Student: The target is a Streptomyces F420-dependent oxidoreductase of the PPOX class, TIGR03618 family, possibly just one domain of it.

Target: MADEVIPRVARGWIDDRAFAVLGIPRTDGSPHLSVVWCMTDGDEVLVSTLRERLKYRLLERDPRATLLVYPRENPNSYVSVEGTVAFHEEGAADLIQALAMRYKGRPYPEEPDAERVTVRLKPERVFVRERPAAGR

The binder is a nanobody, numbered sequentially rather than by an antibody scheme.

Starting binder: QVQLVESGGGLVQPGGRLRLSCAASGFGDKFSFIQWYRQSPGTERELVAAIYISLKRTDYGDSVKGRFTISRDNAKTTVYLEMNSLKPEDTATYYCSAFISNKQYWGRGTQVTVSS

The two are predicted to dock like this:
């Protein structure tokens, strides 16, 4: 594919247990930031959350978000994904378990009362900065 | 009653192949995914492969990527782990596991031994 929505190098970072920061503007313009696990699905990026979390309420009102992702081994490189979020409830329990497998190699703890929701970020603008590892 | 039964383990030479099966019953329509784990004596259980039905994805531990394949039969009652290019390091008891309503269930395990 000549014109990928998420360039291949950035897709590699997102899918290799990268550290990720999800940014959501509050009503006053200040950013809400949180550390999240993520993975790609086609041209979109998936994040798991709970319906009770502040990030869910902010996105429900205004679904615009930015995800900053950098590889664990080279934090001088990063991708910024700006876009629009949709929520999906079906399969949300699968997502948190798939993320736990990737990031921790073990199941996510049982959550009998949890209301898991998938945040599906559709990219609208993608910026990639690729840099060599620092101080080596 | 939820039940997971592994089969297909055995003794094989290095470079050989085996196919493990996990027969799942008692899950009804709540069955969403199966994971394969393995454990050698003195170690913690290691996640080997997973098939996520709602996500329509498979995933693998780094040590088996490219050599093992997880799949599901057409009746959707049995999950397979095809193990190729087996190494002595793959020797372990292999367990399948499933989640229903956020609770994890385990089979009894099947032994795989890779030895010259």
């Amino acid at each position: 594919m000549a014109d990928e929505v998420i360039p291949r190098v950035a897709r590699g970072w997102i899918d290799d247990r990268a550290f990720a920061v999800l940014g959501i503007p509050r009503t006053d313009g200040s950013p809400h930031l949180s550390v999240v696990w993520c993975m790609t699905d086609g041209d979109e990026v998936l994040v798991s959350t709970l319906r009770e979390r502040l990030k869910y309420r902010l996105l429900e009102r205004d679904p615009r978000a930015t995800l900053l992702v950098y590889p664990r081994e080279n934090p001088n490189s990063y991708v910024s994904v700006e876009g629009t979020v949709a929520f999906h409830e079906e399969g949300a329990a699968d997502l948190i378990q798939a993320l736990a497998m990737r990031y921790k190699g073990r199941p996510y703890p049982e959550e009998p009362d949890a209301e898991r929701v998938t945040v599906r970020l559709k990219p609208e603008r993608v910026f990639v900065r690729e840099r060599p590892a620092a101080g080596r | 009653q939820v039940q997971l039964v592994e089969s297909g383990g055995g003794l094989v030479q290095p470079g050989g192949r085996l196919r493990l099966s996990c027969a799942a019953s008692g899950f009804g329509d709540k069955f969403s995914f199966i994971q394969w784990y393995r454990q050698s004596p003195g170690t913690e259980r290691e996640l080997v492969a997973a098939i996520y039905i709602s996500l329509k994805r498979t995933d693998y531990g780094d040590s088996v990527k490219g050599r093992f394949t997880i799949s599901r039969d057409n009746a959707k009652t049995t999950v397979y782990l095809e193990m190729n290019s087996l190494k002595p390091e793959d020797t372990a008891t292999y367990y399948c596991s499933a989640f229903i309503s956020n609770k994890q269930y385990w089979g009894r395990g099947t032994q795989v031994t890779v030895s010259s």

What is the site like?

Tutor: It centres on the target helix bearing Asp94 through Arg102, with flanking loops and strand residues such as Met39. Every structure and outcome here is computed from a model of the interface, not measured. Each trial is compared with the parent, the best design so far.

Student: What about arginine in place of Ser54 and lysine in place of Arg57 in CDR2, plus tyrosine in place of Gln104 in CDR3?

Tutor: The starting binder has no reliable pose, so its contacts are unknown. Predicted binding is stronger, making this the parent. Arg54 rests on target Gly91, its backbone hydrogen-bonding to Asp94. Lys57 meets target Met39, the Thr40 backbone and, through a salt bridge, Asp41. Tyr104 contacts target Gln97, Pro107 and Glu110. Positive charge plausibly suits this acidic surface, but no substitution can be credited alone.

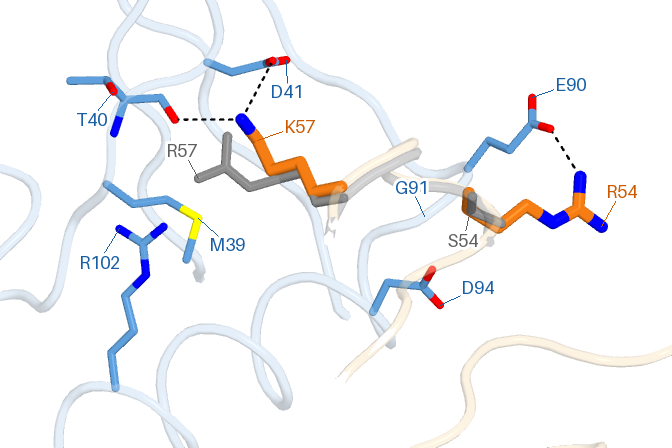
Arginine in place of Ser54 and lysine in place of Arg57 near target Met39, Asp41 and Asp94, with old side chains gray, new ones orange and target residues blue. In every panel, a dashed line is a polar contact in that particular model; some don't hold up in repeat predictions, and the text doesn't count them.

Student: And tyrosine in place of Phe33, asparagine in place of Gln35 and isoleucine in place of Tyr52?

Tutor: Phe33 and Tyr52 lie against target Asp94 and Gln97, Tyr52 also against Ala98, while Gln35 grazes Gln97. The predicted effect is negative. No dependable pose remains, so the cause is unclear.

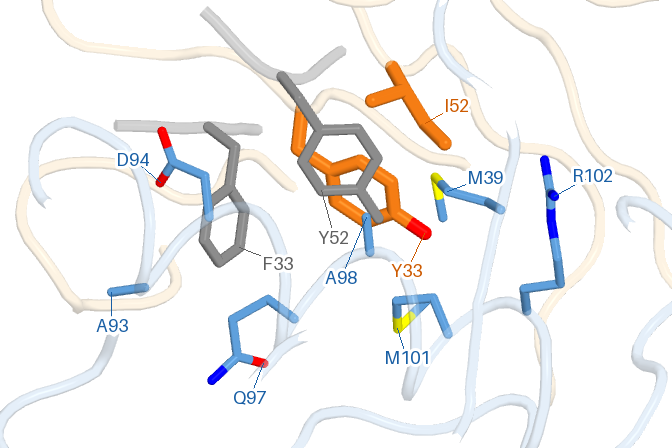
Tyrosine in place of Phe33 and isoleucine in place of Tyr52 near target Asp94, Gln97 and Ala98.

Student: Asparagine in place of Phe33, alone?

Tutor: That removes the CDR1 ring lying on target Asp94 and Gln97. Predicted affinity increases greatly, and this becomes the parent. Asn33 only brushes those residues, but the binder shifts, bringing its Phe99 onto target Pro107 and its Asn102 onto Pro109 and Glu110. A smaller side chain may let it settle better.

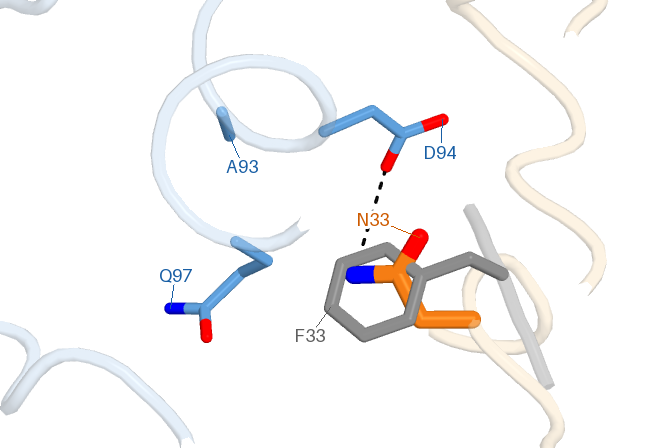
Asparagine in place of Phe33 beside target Asp94 and Gln97.

Student: Arginine in place of Tyr52?

Tutor: Tyr52 covers target Asp94, Gln97 and Ala98. The variant scores far below the parent. Arginine misses Ala98, and the shifted binder loses the salt bridge from its Asp59 to target Arg102. A flexible, charged chain probably fits the helix less well than a ring.

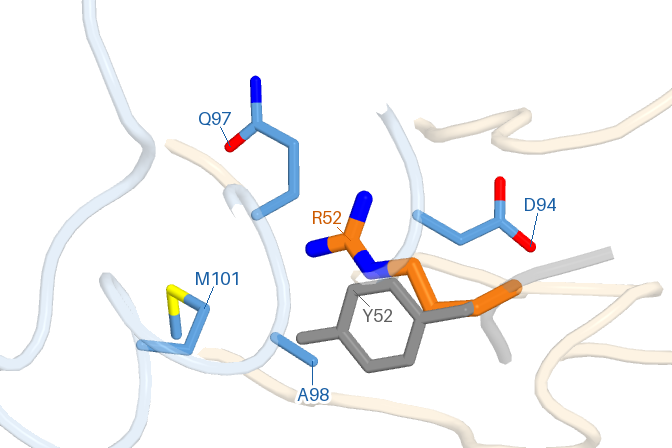
Arginine in place of Tyr52 near target Asp94, Gln97 and Ala98.

Student: Lysine in place of Asn102, in the binder's CDR3?

Tutor: Asn102 touches target Pro109 and hydrogen-bonds to the Glu110 backbone. Predicted binding is essentially unchanged, so the parent stays. Lysine meets target Ala93 in a shifted pose, where gained and lost contacts may balance.

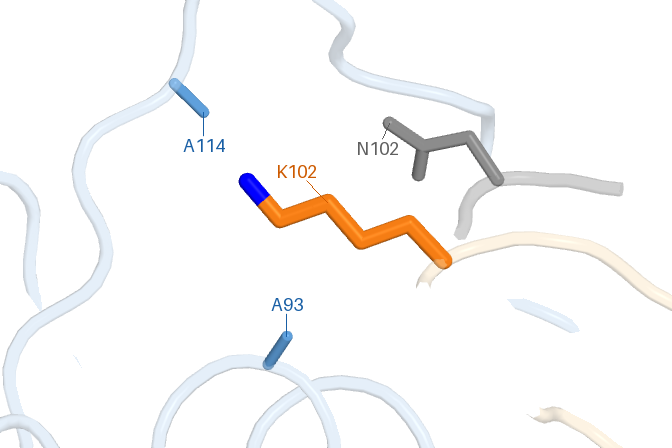
Lysine in place of Asn102 near target Ala93, with the old binder overlaid on the new pose.

Student: Histidine in place of Ile53?

Tutor: Ile53 hydrogen-bonds through its backbone to target Asp94. Predicted affinity decreases sharply. Histidine makes no lasting contact, and binder residues 54 and 55 also lose their backbone bonds to Asp94. Isoleucine may help shape the loop.

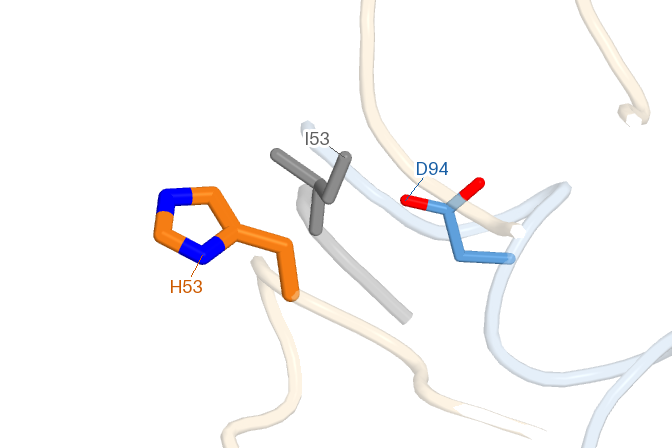
Histidine in place of Ile53 near target Asp94.

Student: Leucine in place of Tyr52?

Tutor: Again the ring spanning target Asp94, Gln97 and Ala98 goes. Predicted binding is weaker. Leucine reaches only Ala98, and three CDR2 backbone bonds to Asp94 disappear. Greasiness alone apparently cannot replace the ring's shape.

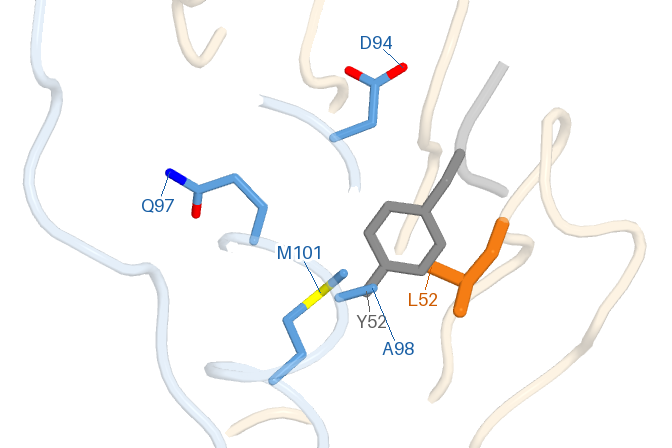
Leucine in place of Tyr52 near target Asp94, Gln97 and Ala98.

Student: Asparagine in place of Arg54?

Tutor: Arg54 holds target Asp94 through its backbone. The variant scores about level with the parent, which stays. Asparagine keeps that bond, suggesting the backbone matters more than the charge in this pose.

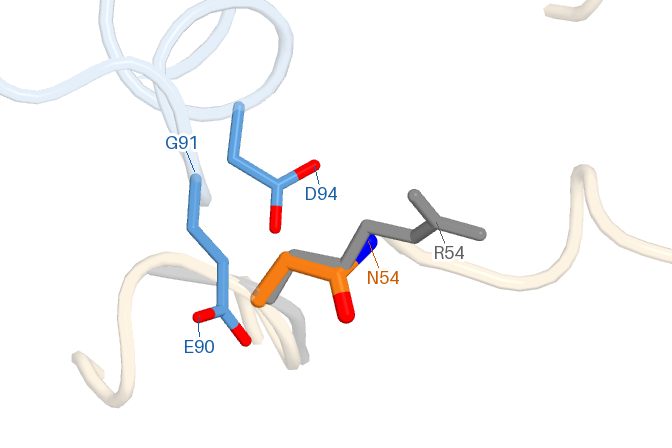
Asparagine in place of Arg54 near target Gly91 and Asp94.

Student: Threonine in place of Ser32, tryptophan in place of Asp59 and arginine in place of Ser101?

Tutor: Ser32 hydrogen-bonds to target Asp94, Asp59 pairs with target Arg102, and Ser101 skims Glu110. The predicted effect is strongly negative. Thr32 keeps the bond, Trp59 lies on target Met101, and the binder's Arg101 finds no steady partner. Losing the salt bridge may contribute, though these substitutions cannot be separated.

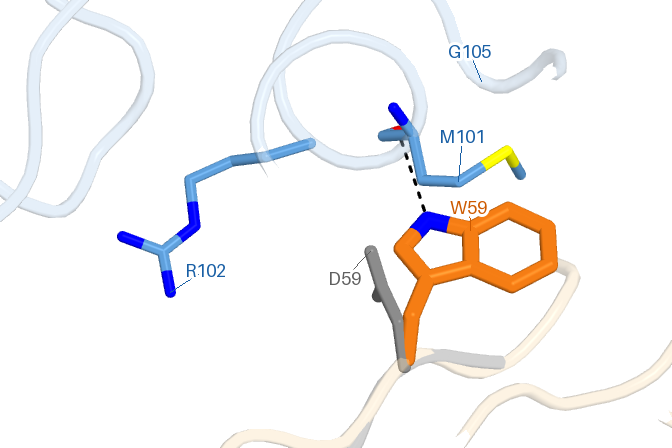
Tryptophan in place of Asp59 near target Met101 and Arg102, with the old binder overlaid on the new pose.

Student: Leucine in place of Asn33, threonine in place of Ile53 and leucine in place of Phe99?

Tutor: Asn33 brushes target Asp94 and Gln97, Ile53's backbone bonds to Asp94, and Phe99 rests on Pro107. Predicted binding is much weaker. Both leucines meet target Gln97, while Thr53 hardly reaches Asp94. Renewed bulk at binder position 33 or the missing ring could be responsible.

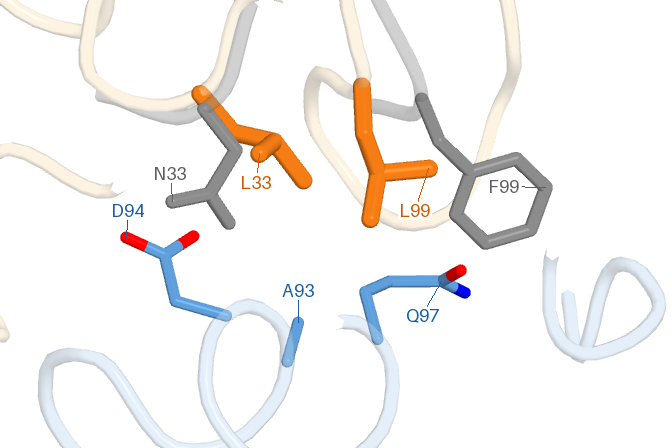
Leucine in place of both Asn33 and Phe99 near target Ala93, Asp94 and Gln97, with the old binder overlaid on the new pose.

Student: Lysine in place of Ile53, valine in place of Leu55 and aspartate in place of Lys57?

Tutor: The backbones of Ile53 and Leu55 bond to target Asp94, Leu55 also touches Leu95, and Lys57 engages Met39, Thr40 and Asp41. This scores far below the parent. Lys53 keeps its bond, Val55 keeps only its packing, and Asp57 loses contact. Repulsion from target Asp41 is one possible contributor.

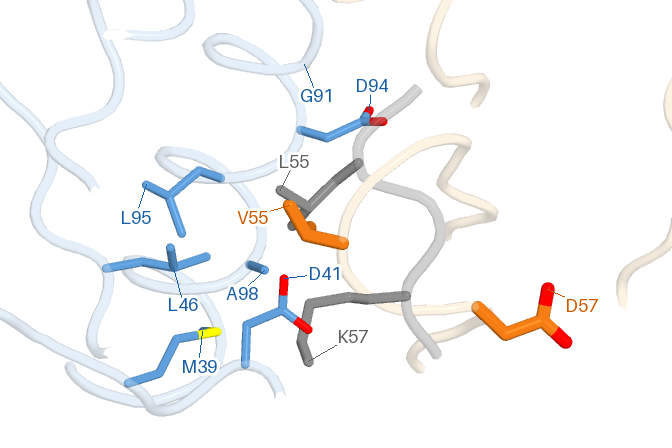
Valine in place of Leu55 and aspartate in place of Lys57 near target Met39, Asp41, Asp94 and Leu95.

Student: Tryptophan in place of Tyr52, glutamate in place of Arg54 and leucine in place of Phe99?

Tutor: The old residues contact the target helix, Asp94 and Pro107, respectively. Predicted affinity decreases. Trp52 adds target Met101, but Glu54 puts negative charge beside Asp94, and Leu99 trades Pro107 for Gln97. Either drawback might outweigh the added packing.

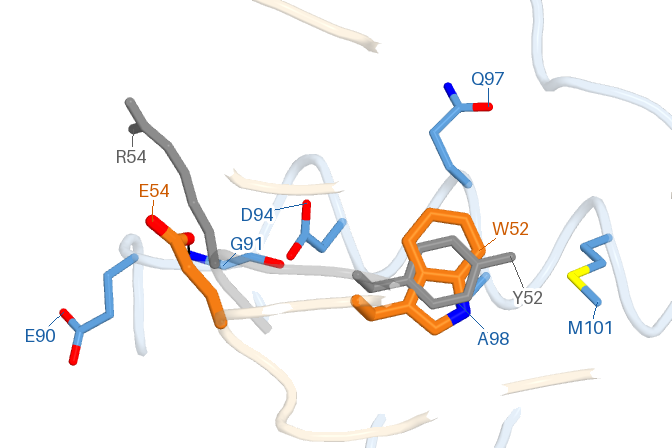
Tryptophan in place of Tyr52 and glutamate in place of Arg54 near target Gly91, Asp94 and Met101.

Student: Threonine in place of Phe99?

Tutor: Phe99 sits against target Pro107. The predicted effect is negative, and large. Threonine touches target Gln97 instead, and the binder's Tyr52 slips off Asp94 and Gln97. This position seems to need a broad, nonpolar surface.

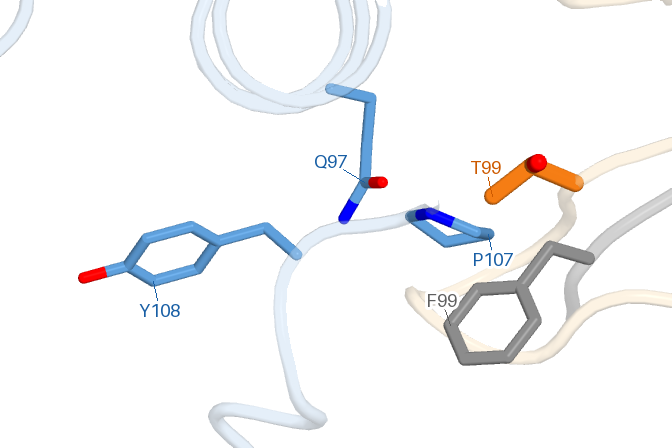
Threonine in place of Phe99 near target Gln97 and Pro107.

Student: Methionine in place of Arg54, aspartate in place of Leu55 and asparagine in place of Lys57?

Tutor: These positions hold target Asp94, Leu95 and the stretch from Met39 to Asp41. Predicted binding is far weaker, with no trustworthy pose. Aspartate beside target Leu95 and Asp94 looks unfavorable, but that remains a guess.

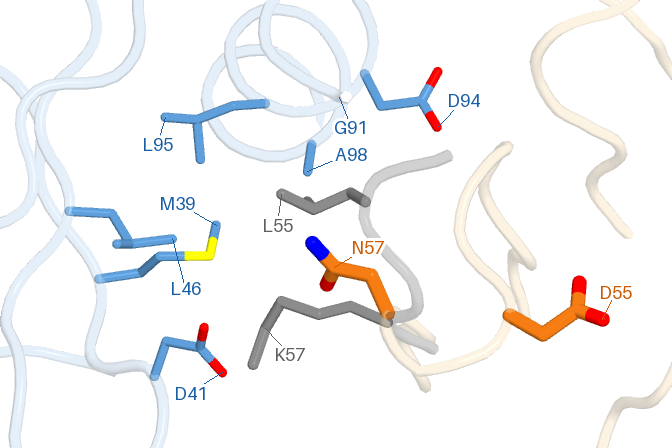
Aspartate in place of Leu55 and asparagine in place of Lys57 near target Met39, Asp41 and Leu95, with the variant overlaid on the parent's pose.

Student: Phenylalanine in place of Leu55?

Tutor: Leu55 leans on target Asp94 and Leu95, with a backbone bond to Asp94. The variant scores above the parent and replaces it. The ring contacts target Met39, Leu46, Asp94, Leu95 and Ala98, and the shifted binder brings its Gln35 and Tyr37 onto target Met101. Filling a largely hydrophobic patch probably offsets the lost backbone bonds to Asp94.

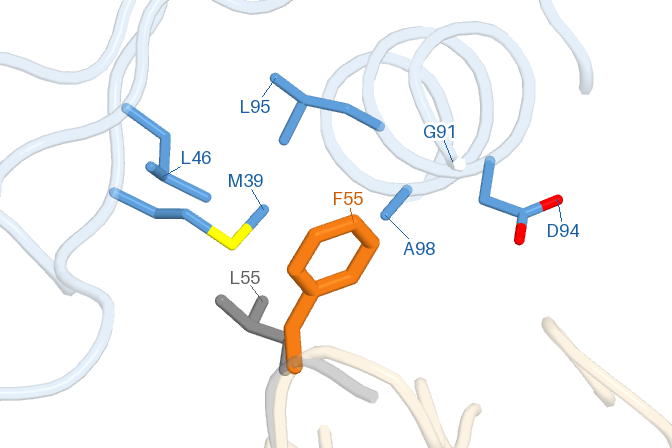
Phenylalanine in place of Leu55 among target Met39, Leu46, Leu95 and Ala98, with the old binder overlaid on the new pose.

Student: Which design is best overall?

Tutor: That one, carrying Asn33, Arg54, Phe55, Lys57 and Tyr104. Its modelled interface is confident, and its predicted binding is far stronger than the start's.

Final binder: QVQLVESGGGLVQPGGRLRLSCAASGFGDKFSNIQWYRQSPGTERELVAAIYIRFKKTDYGDSVKGRFTISRDNAKTTVYLEMNSLKPEDTATYYCSAFISNKYYWGRGTQVTVSS

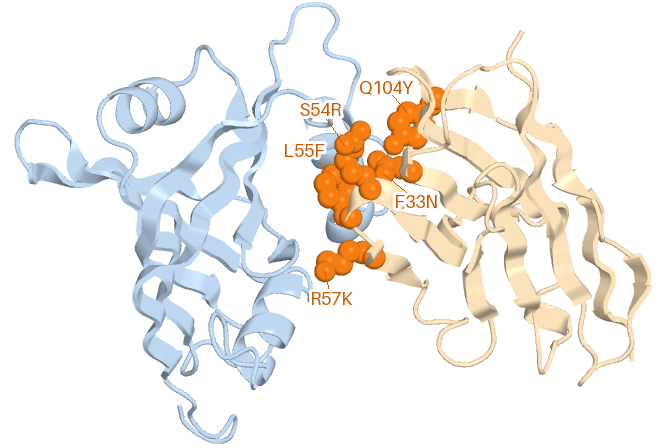
The final complex, with the target pale blue, the binder pale orange and side chains differing from the start as orange spheres.

Student: So what does this target want?

Tutor: The predictions favor aromatic side chains on the binder: Phe55 in the hydrophobic patch, Tyr52 on target Ala98 and Met101, and Phe99 against the helix. Tyr104 also covers target Gln97 and Pro107. Around target Asp94, they favor small polar residues at binder positions 32 and 33, with Ile53 retained. Charges are complementary in the final model: the binder's Arg54, Lys57 and Asp59 pair with target Asp94, Asp15 and Arg102, respectively, though position 54 tolerated asparagine in an earlier pose.

The predictions argue against bulk at binder position 33 and against losing the rings at 52 or 99. Acidic residues at 54, 55 or 57 also look unfavorable, although each appears only alongside other substitutions.